Nanobody designs against an FMN-binding domain protein

The nanobody covered a surface of helices, neighbouring loops and a little strand on the FMN-binding domain-containing protein of Amedibacterium intestinale. The patch mixed nonpolar, polar and charged side chains. All structures and binding outcomes here were computational estimates, and none was measured.

Target sequence: MEGSAQVTQDNGEITTAKVILKDNKIQEVSIDETVADVDKTKKQLQNSYGMKQASSIGKEWYEQVLFFEDYVKTHGIENIKTDEKGKSVNEDLKTGCTIRVDTFIEAIKQAEMDAKNKK

Starting nanobody: QVQLVESGGGLVQAGGSLRLSCAASGAISRFHVTTWFRQAPGKEREFVAAVHKDLDDGTYLPSVKGRFTISRDNAKNTVYLQMSSLKPEDTAVYYCGGGVFSRSSGAEVYRYWGQGTQVTVSS

Here is the predicted structure of the unmutated complex.
């Protein structure tokens, strides 16, 4: 079952989640975000998004999102805990993803509901 | 156009503190990354600190980590560099810069450099 959802952040950037569910588990997940006034997304920009130099783990936004996607396919989203700024406090997730993930989790939840409600 | 103006430099004794400011003439929210560099006489410009709009913490040159803190305040259109435990080796002209994205190419461009502010740390 396939689902998709969008969450608009306070700064106007839009998080899109797409999921494929099998046996009520996330088999595939894709997260991307828009960039204001640019015709490319953060994934499309890759290193041109410019996060790597300011990242404490030296990873670009797209690299951290790919790590998050793999983490979700393995562990689901139910045990991901976030601080007051939306960053994960899970030590294993933090090794590869220190960016805000609360909007990712919300978008995935909405995409799961979308997948379950189709047809 | 948009200018960046550094301020807050001066002469300080070793062990002292200074806060540098980088004021933008336009909306600082246009910068996806903000960076401090420094250049001492006869040396190349050296990265000091950066903060990205999507991150809470900055990154730092190893020799200043734990002593310097970069932050940004979008409401005041200002980036700060709080410097403490200053050493004579920190003597330099400090510059701020901002990264923006070209709409047409999506490439990051460092466009906005200030004139710098002198920091002198006496022993």
């Amino acid at each position: 079952m396939e689902g998709s959802a969008q969450v608009t952040q306070d700064n106007g950037e839009i998080t899109t989640a797409k999921v494929i569910l099998k046996d009520n588990k996330i088999q595939e997940v894709s997260i991307d975000e828009t960039v204001a006034d640019v015709d490319k997304t953060k994934k499309q920009l890759q290193n041109s998004y410019g996060m790597k130099q300011a990242s404490s783990i030296g990873k670009e936004w797209y690299e951290q999102v790919l790590f998050f996607e793999d983490y979700v396919k393995t562990h689901g989203i139910e045990n991901i805990k976030t601080d007051e700024k939306g960053k994960s406090v899970n030590e294993d997730l933090k090794t590869g993803c220190t960016i805000r993930v609360d909007t990712f989790i919300e978008a995935i939840k909405q995409a799961e509901m979308d997948a379950k409600n189709k047809k | 156009q948009v200018q960046l103006v550094e301020s807050g430099g001066g002469l300080v004794q070793a062990g002292g503190s200074l806060r540098l400011s980088c004021a933008a003439s336009g909306a600082i929210s246009r910068f996806h990354v903000t960076t401090w560099f420094r250049q001492a006489p006869g040396k190349e410009r050296e990265f000091v600190a950066a903060v990205h709009k999507d991150l809470d913490d900055g990154t730092y040159l190893p020799s200043v980590k734990g002593r310097f803190t970069i932050s940004r305040d979008n409401a005041k259109n200002t980036v700060y560099l709080q410097m403490s435990s200053l050493k004579p080796e920190d003597t330099a002209v400090y510059y701020c810069g901002g990264g923006v994205f070209s709409r047409s190419s999506g490439a990051e461009v460092y466009r906005y450099w200030g004139q710098g502010t002198q920091v002198t740390v006496s022993s």

Residues are numbered sequentially along each chain, not by an antibody scheme, and all mutations are in the binder. Each design was made from and compared with the reference, meaning the best design so far, initially the starting nanobody.

H52K+R103L ranked far worse than the start. In CDR2, H52 had rested against target Y49 and M51, while R103 in CDR3 had formed a salt bridge with target D39. The variant could not be placed reliably, but a charge beside nonpolar side chains and the loss of an ion pair were both plausible costs.

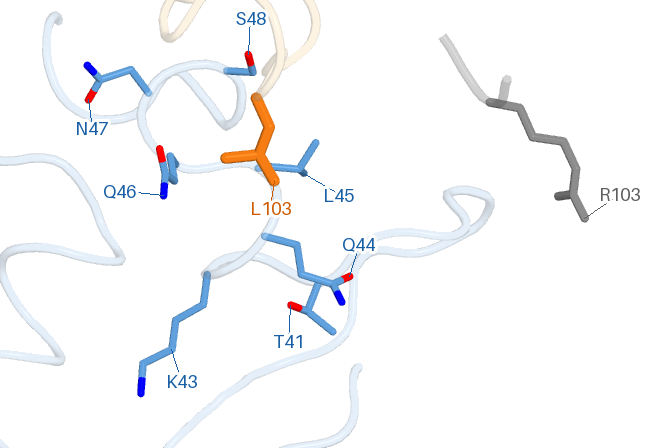
R103L overlaid on the reference pose near target Q44, L45 and S48, with the old side chain gray, the new one orange and target residues blue. The close-ups each come from a single predicted structure, whose polar contacts are dashed; a bond that most other predictions lack is treated as absent in the text.

G58V+G106P was a poorer predicted binder. G58 in CDR2 had grazed target A54, and G106 in CDR3 had grazed target V38, L45 and S48. No dependable pose emerged. Valine and proline both restrict the backbone more than glycine, so either may have disturbed its loop.

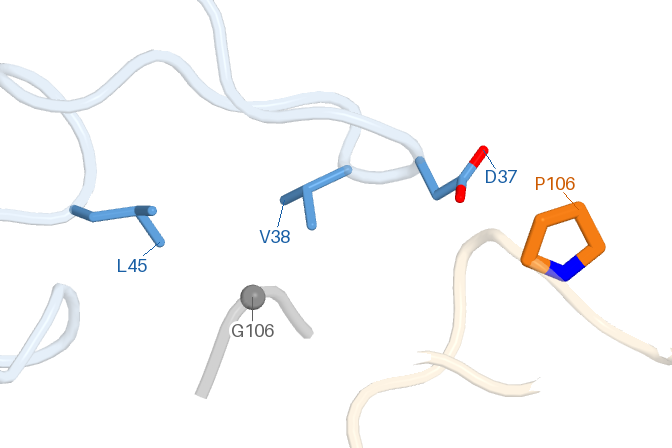
G106P overlaid on the reference pose, with target D37, V38 and L45.

I28L+V33L, both in CDR1, ranked better and became the reference. V33 had only brushed target G50 and Q53, whereas the longer leucine packed against Q53. Position 28 made no lasting contact before or after. The added reach may have helped, although the mutations were not tested separately.

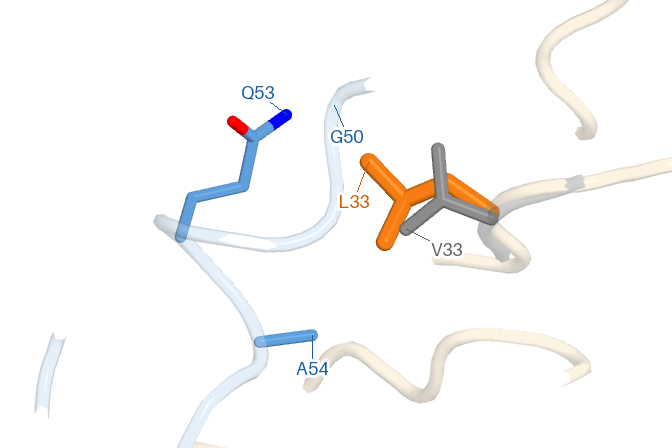
V33L beside target G50, Q53 and A54.

L33I+S105N ranked about level and was not kept. The isoleucine leaned on target A54 instead of Q53, and N105 lacked the serine's backbone hydrogen bond to target K40. Binder R103 also lost its salt bridge to target D39. The contacts did not explain why these losses cost so little.

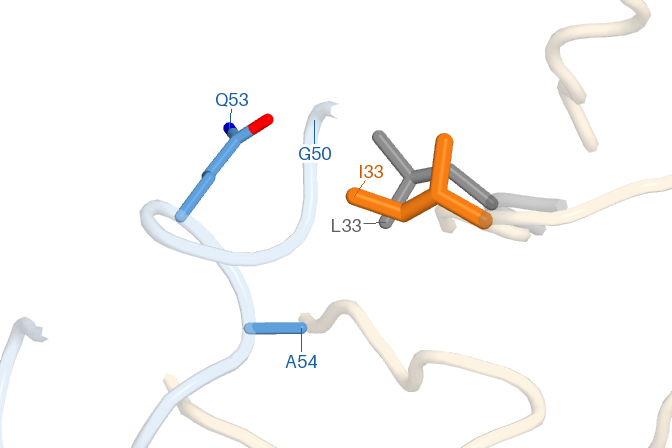
L33I beside target G50, Q53 and A54.

K53R+F101L gave a better predicted binder and was carried forward. Like the lysine, R53 formed a salt bridge with target E13 and a hydrogen bond to target Y49, close to the positive charge of target K42. In CDR3, L101 retained the phenylalanine's contact with target Y49 and added target V38. Either arginine's broader charged group or leucine's fit could have been responsible.

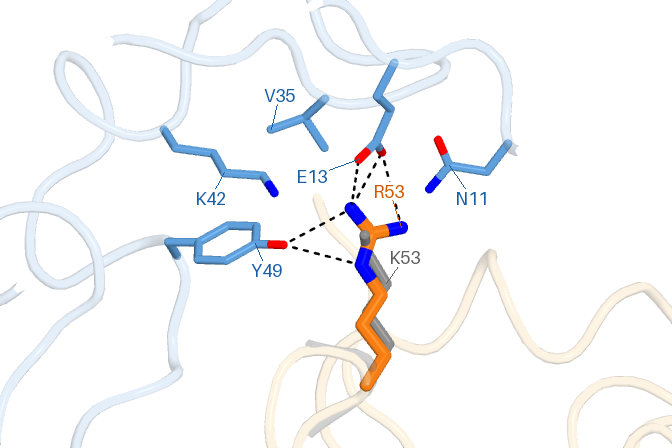
K53R among target N11, E13, V35, K42 and Y49.

With L33D+G106S the ranking hardly moved, and the reference stayed. D33 lay against target G50 rather than Q53, which binder A50 now contacted, and S106 only skimmed target K40. Tolerance of aspartate suggested that position 33 did not require a hydrophobic side chain.

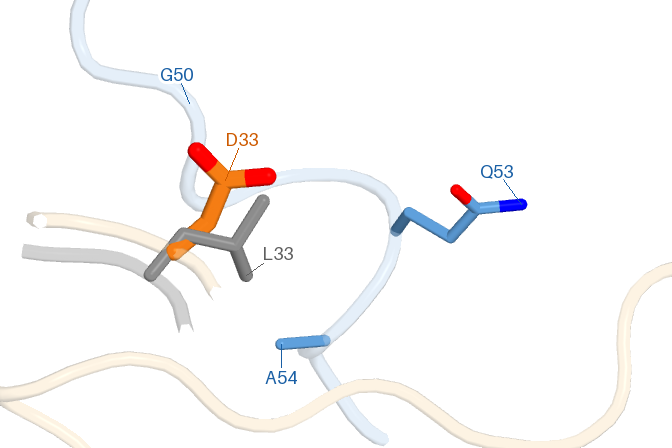
L33D with target G50, Q53 and A54.

L55W+R103Y ranked far worse. L55 had nestled against target M51, A54 and S55. In this reference, R103 paired with target D37 and shared a backbone hydrogen bond with target D39. The variant's pose was uncertain. Tryptophan may have been too bulky for the leucine's place, and tyrosine offered the acidic loop no positive charge.

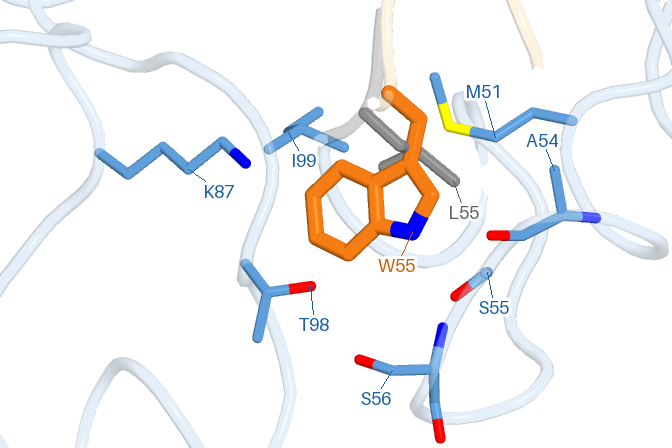
L55W with target M51, A54, S55, K87 and I99.

D54N+D56Y was a much poorer predicted binder. D54 had formed a salt bridge with target K42 and packed against target Y49 and M51. Asparagine hydrogen-bonded to target E13, K42 and Y49, but lacked the charge and the packing. Y56 still touched target K85 but gave up the aspartate's salt bridges to K85 and K87. Binder D57 took over K87, apparently without making up for the lost acids.

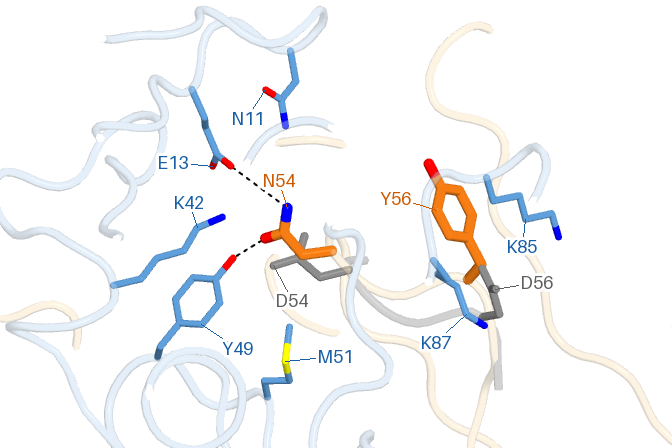
D54N+D56Y with target E13, K42, Y49, K85 and K87.

G106E+V109H left the ranking essentially unchanged and was set aside. H109 packed against target S48 and hydrogen-bonded to its backbone, where valine had made only glancing contact. E106 found no stable partner, and binder S105 lost its bond to target K40, so gains and losses may have cancelled.

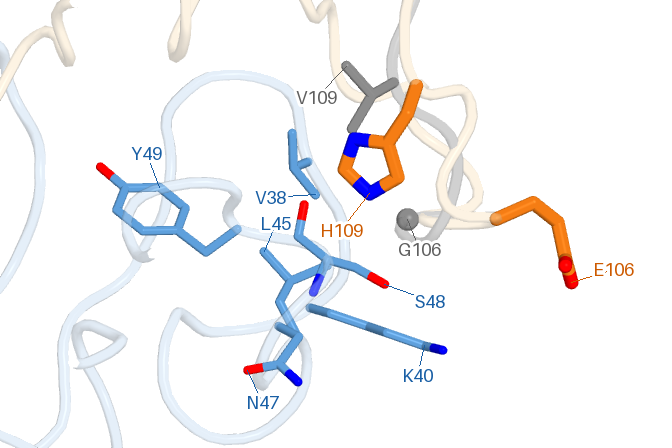
G106E+V109H near target V38, K40, L45 and S48.

D54I+G106W ranked far below the reference. Isoleucine preserved the packing against target Y49 and M51, but not the salt bridge to target K42 or the hydrogen bond to Y49. Binder R53 also lost its bond to that tyrosine, and W106 made no persistent contact. Packing alone seemed insufficient at position 54, though the tryptophan may have shared the blame.

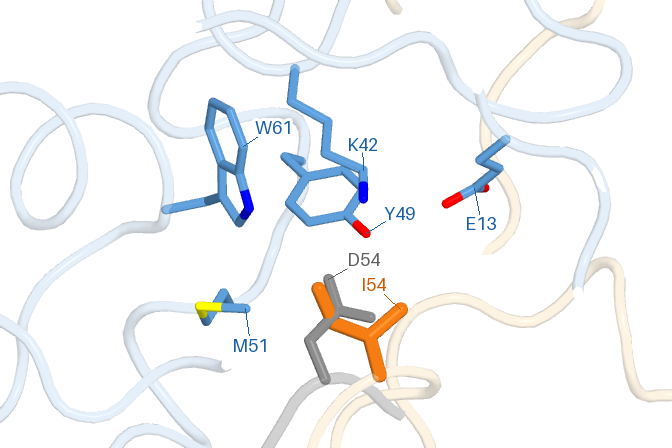
D54I with target E13, K42, Y49, M51 and W61.

S102D+E108R, both in CDR3, ranked better and became the new reference. E108 had no regular partner, whereas R108 hydrogen-bonded to the backbone of target S48. Position 102 stayed in marginal contact with target V38, and binder L101 came away from target Y49. Arginine's long reach and ability to donate hydrogen bonds offered a plausible explanation, but its effect was not isolated.

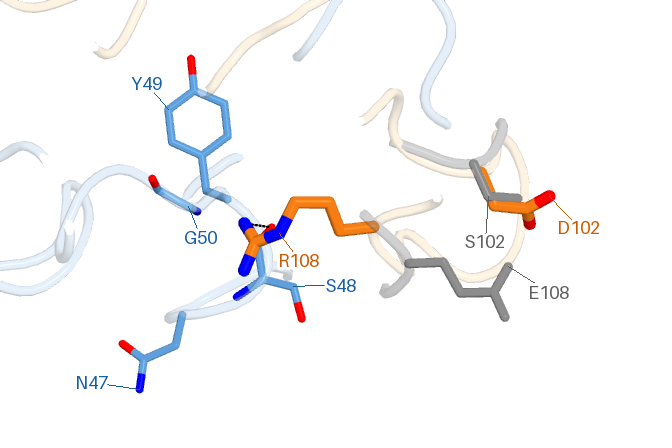
S102D+E108R with target N47, S48, Y49 and G50.

R53D+G106A was a far poorer predicted binder. D53 held neither of the arginine's links to target E13 and Y49, and binder D56 lost its salt bridges to target K85 and K87. New hydrogen bonds, from the A106 backbone to target S48 and from binder H32 to target E13, did not compensate. Repulsion between the new acid and E13 may have unsettled CDR2.

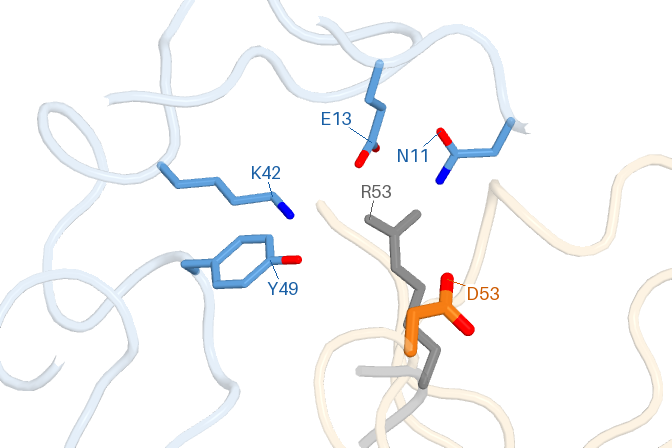
R53D near target N11, E13, K42 and Y49.

D57E+A107G ranked worse. Either acid at position 57 scarcely reached target A54, while G107 gained faint contact with target V38, L45 and S48. Binder L101 regained target Y49, but R103 stopped packing against target D39. These small shifts gave no clear cause, although glycine may have loosened CDR3.

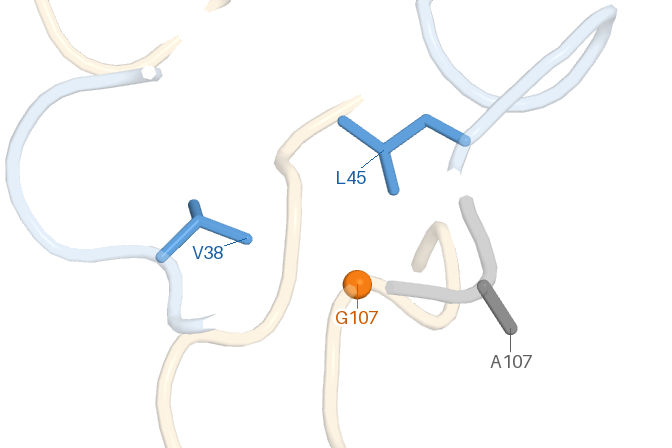
A107G near target V38 and L45, with the old binder overlaid on the new pose.

D102S+V109P produced a poorer predicted binder. Position 102 still only brushed target V38, and neither residue at 109 engaged the target consistently. Elsewhere, binder H32 moved from target Y49 to G50 as L101 regained Y49, while binder L33 and R103 lost packing against target Q53 and D37, respectively. The effect was probably indirect, through loop shape or charge.

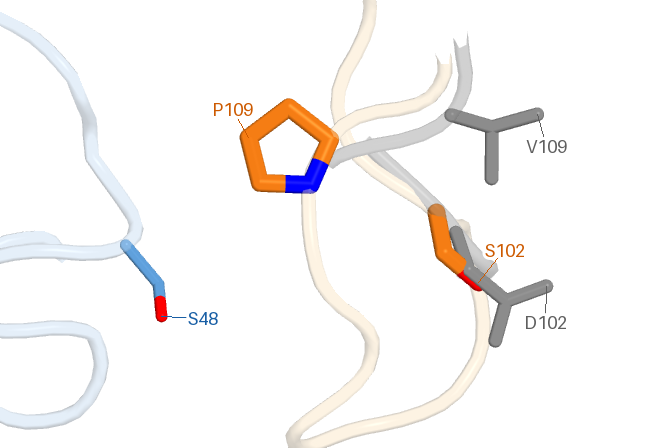
D102S+V109P with target S48.

S104R+A107G ranked below the reference. Serine had lain at the edge of target D39 and K40, and arginine found no lasting partner there. G107 again skimmed target V38, L45 and S48, and binder R103 again lost packing against target D39. The repetition cast suspicion on the shared glycine without isolating it.

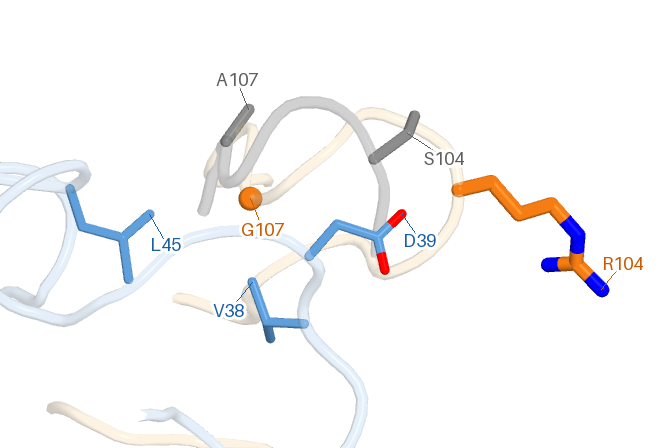
S104R+A107G near target V38, D39 and L45.

T35A+D56S ranked much worse. Serine stayed against target K85 but could not keep the aspartate's salt bridges to K85 and K87, while A35 in CDR1 lost a slight contact with target Q53. Binder R103 also lost its salt bridge to target D37 and its backbone bond to target D39. As with D56Y, the missing negative charge was a likely contributor.

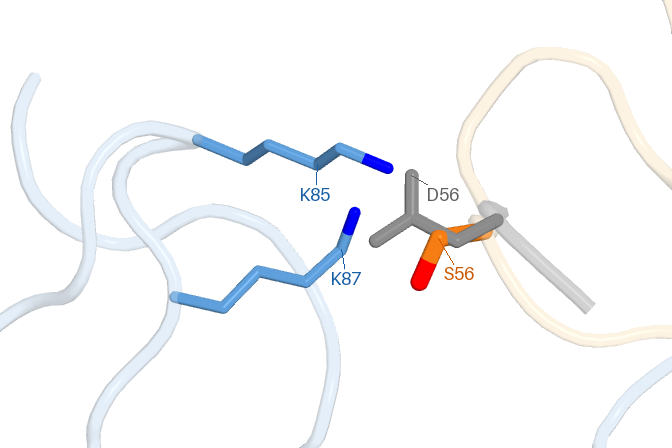
D56S beside target K85 and K87.

D54L+G58K was a far poorer predicted binder. No trustworthy pose was obtained, but leucine could not have reproduced the salt bridge from D54 to target K42 or its hydrogen bond to target Y49. Lysine also added bulk and charge where G58 had just reached target A54.

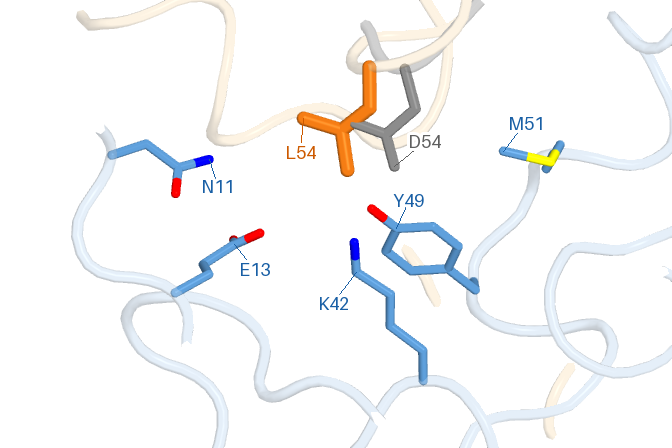
D54L overlaid on the reference pose, with target E13, K42, Y49 and M51.

The best design overall was the reference established by S102D+E108R, which carried I28L+V33L+K53R+F101L+S102D+E108R. It ranked far better than the start, and its interface was predicted with confidence.

Final nanobody: QVQLVESGGGLVQAGGSLRLSCAASGALSRFHLTTWFRQAPGKEREFVAAVHRDLDDGTYLPSVKGRFTISRDNAKNTVYLQMSSLKPEDTAVYYCGGGVLDRSSGARVYRYWGQGTQVTVSS

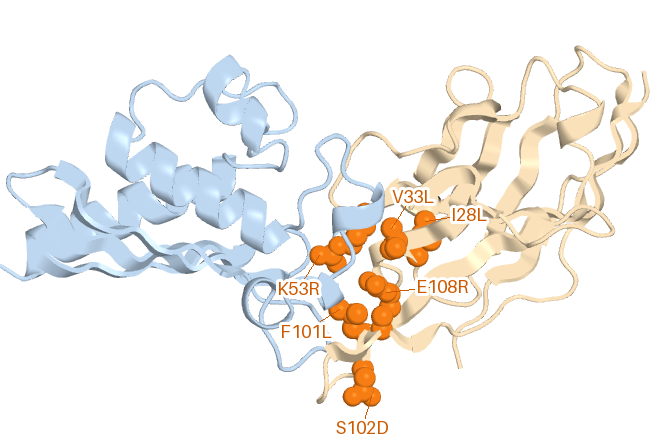
The final complex, with the target pale blue, the binder pale orange and side chains that differ from the start as orange spheres.

The predictions favored a CDR2 that matched the target's charges: arginine at binder position 53 facing target E13, aspartate at 54 facing target K42 and Y49, and aspartate at 56 facing target K85 and K87. Alongside these, binder A50, H52, L55 and T59 covered the stretch from target Y49 to S55 with small or medium-sized side chains. In CDR3, the favored design placed L101 against target V38, R103 against target D37 and D39, and R108 at the backbone of target S48. Binder position 33 was more forgiving, accepting leucine, isoleucine or aspartate.

Because mutations came in pairs, these preferences remained inferences. On that evidence, the changes to avoid in the binder were removing the acid at 54 or 56, reversing the charge at 53 and replacing R103 with an uncharged residue. Lysine at 52, tryptophan at 55, larger residues at 58, glycine at 107 and proline at 106 or 109 also appeared only in designs that ranked worse.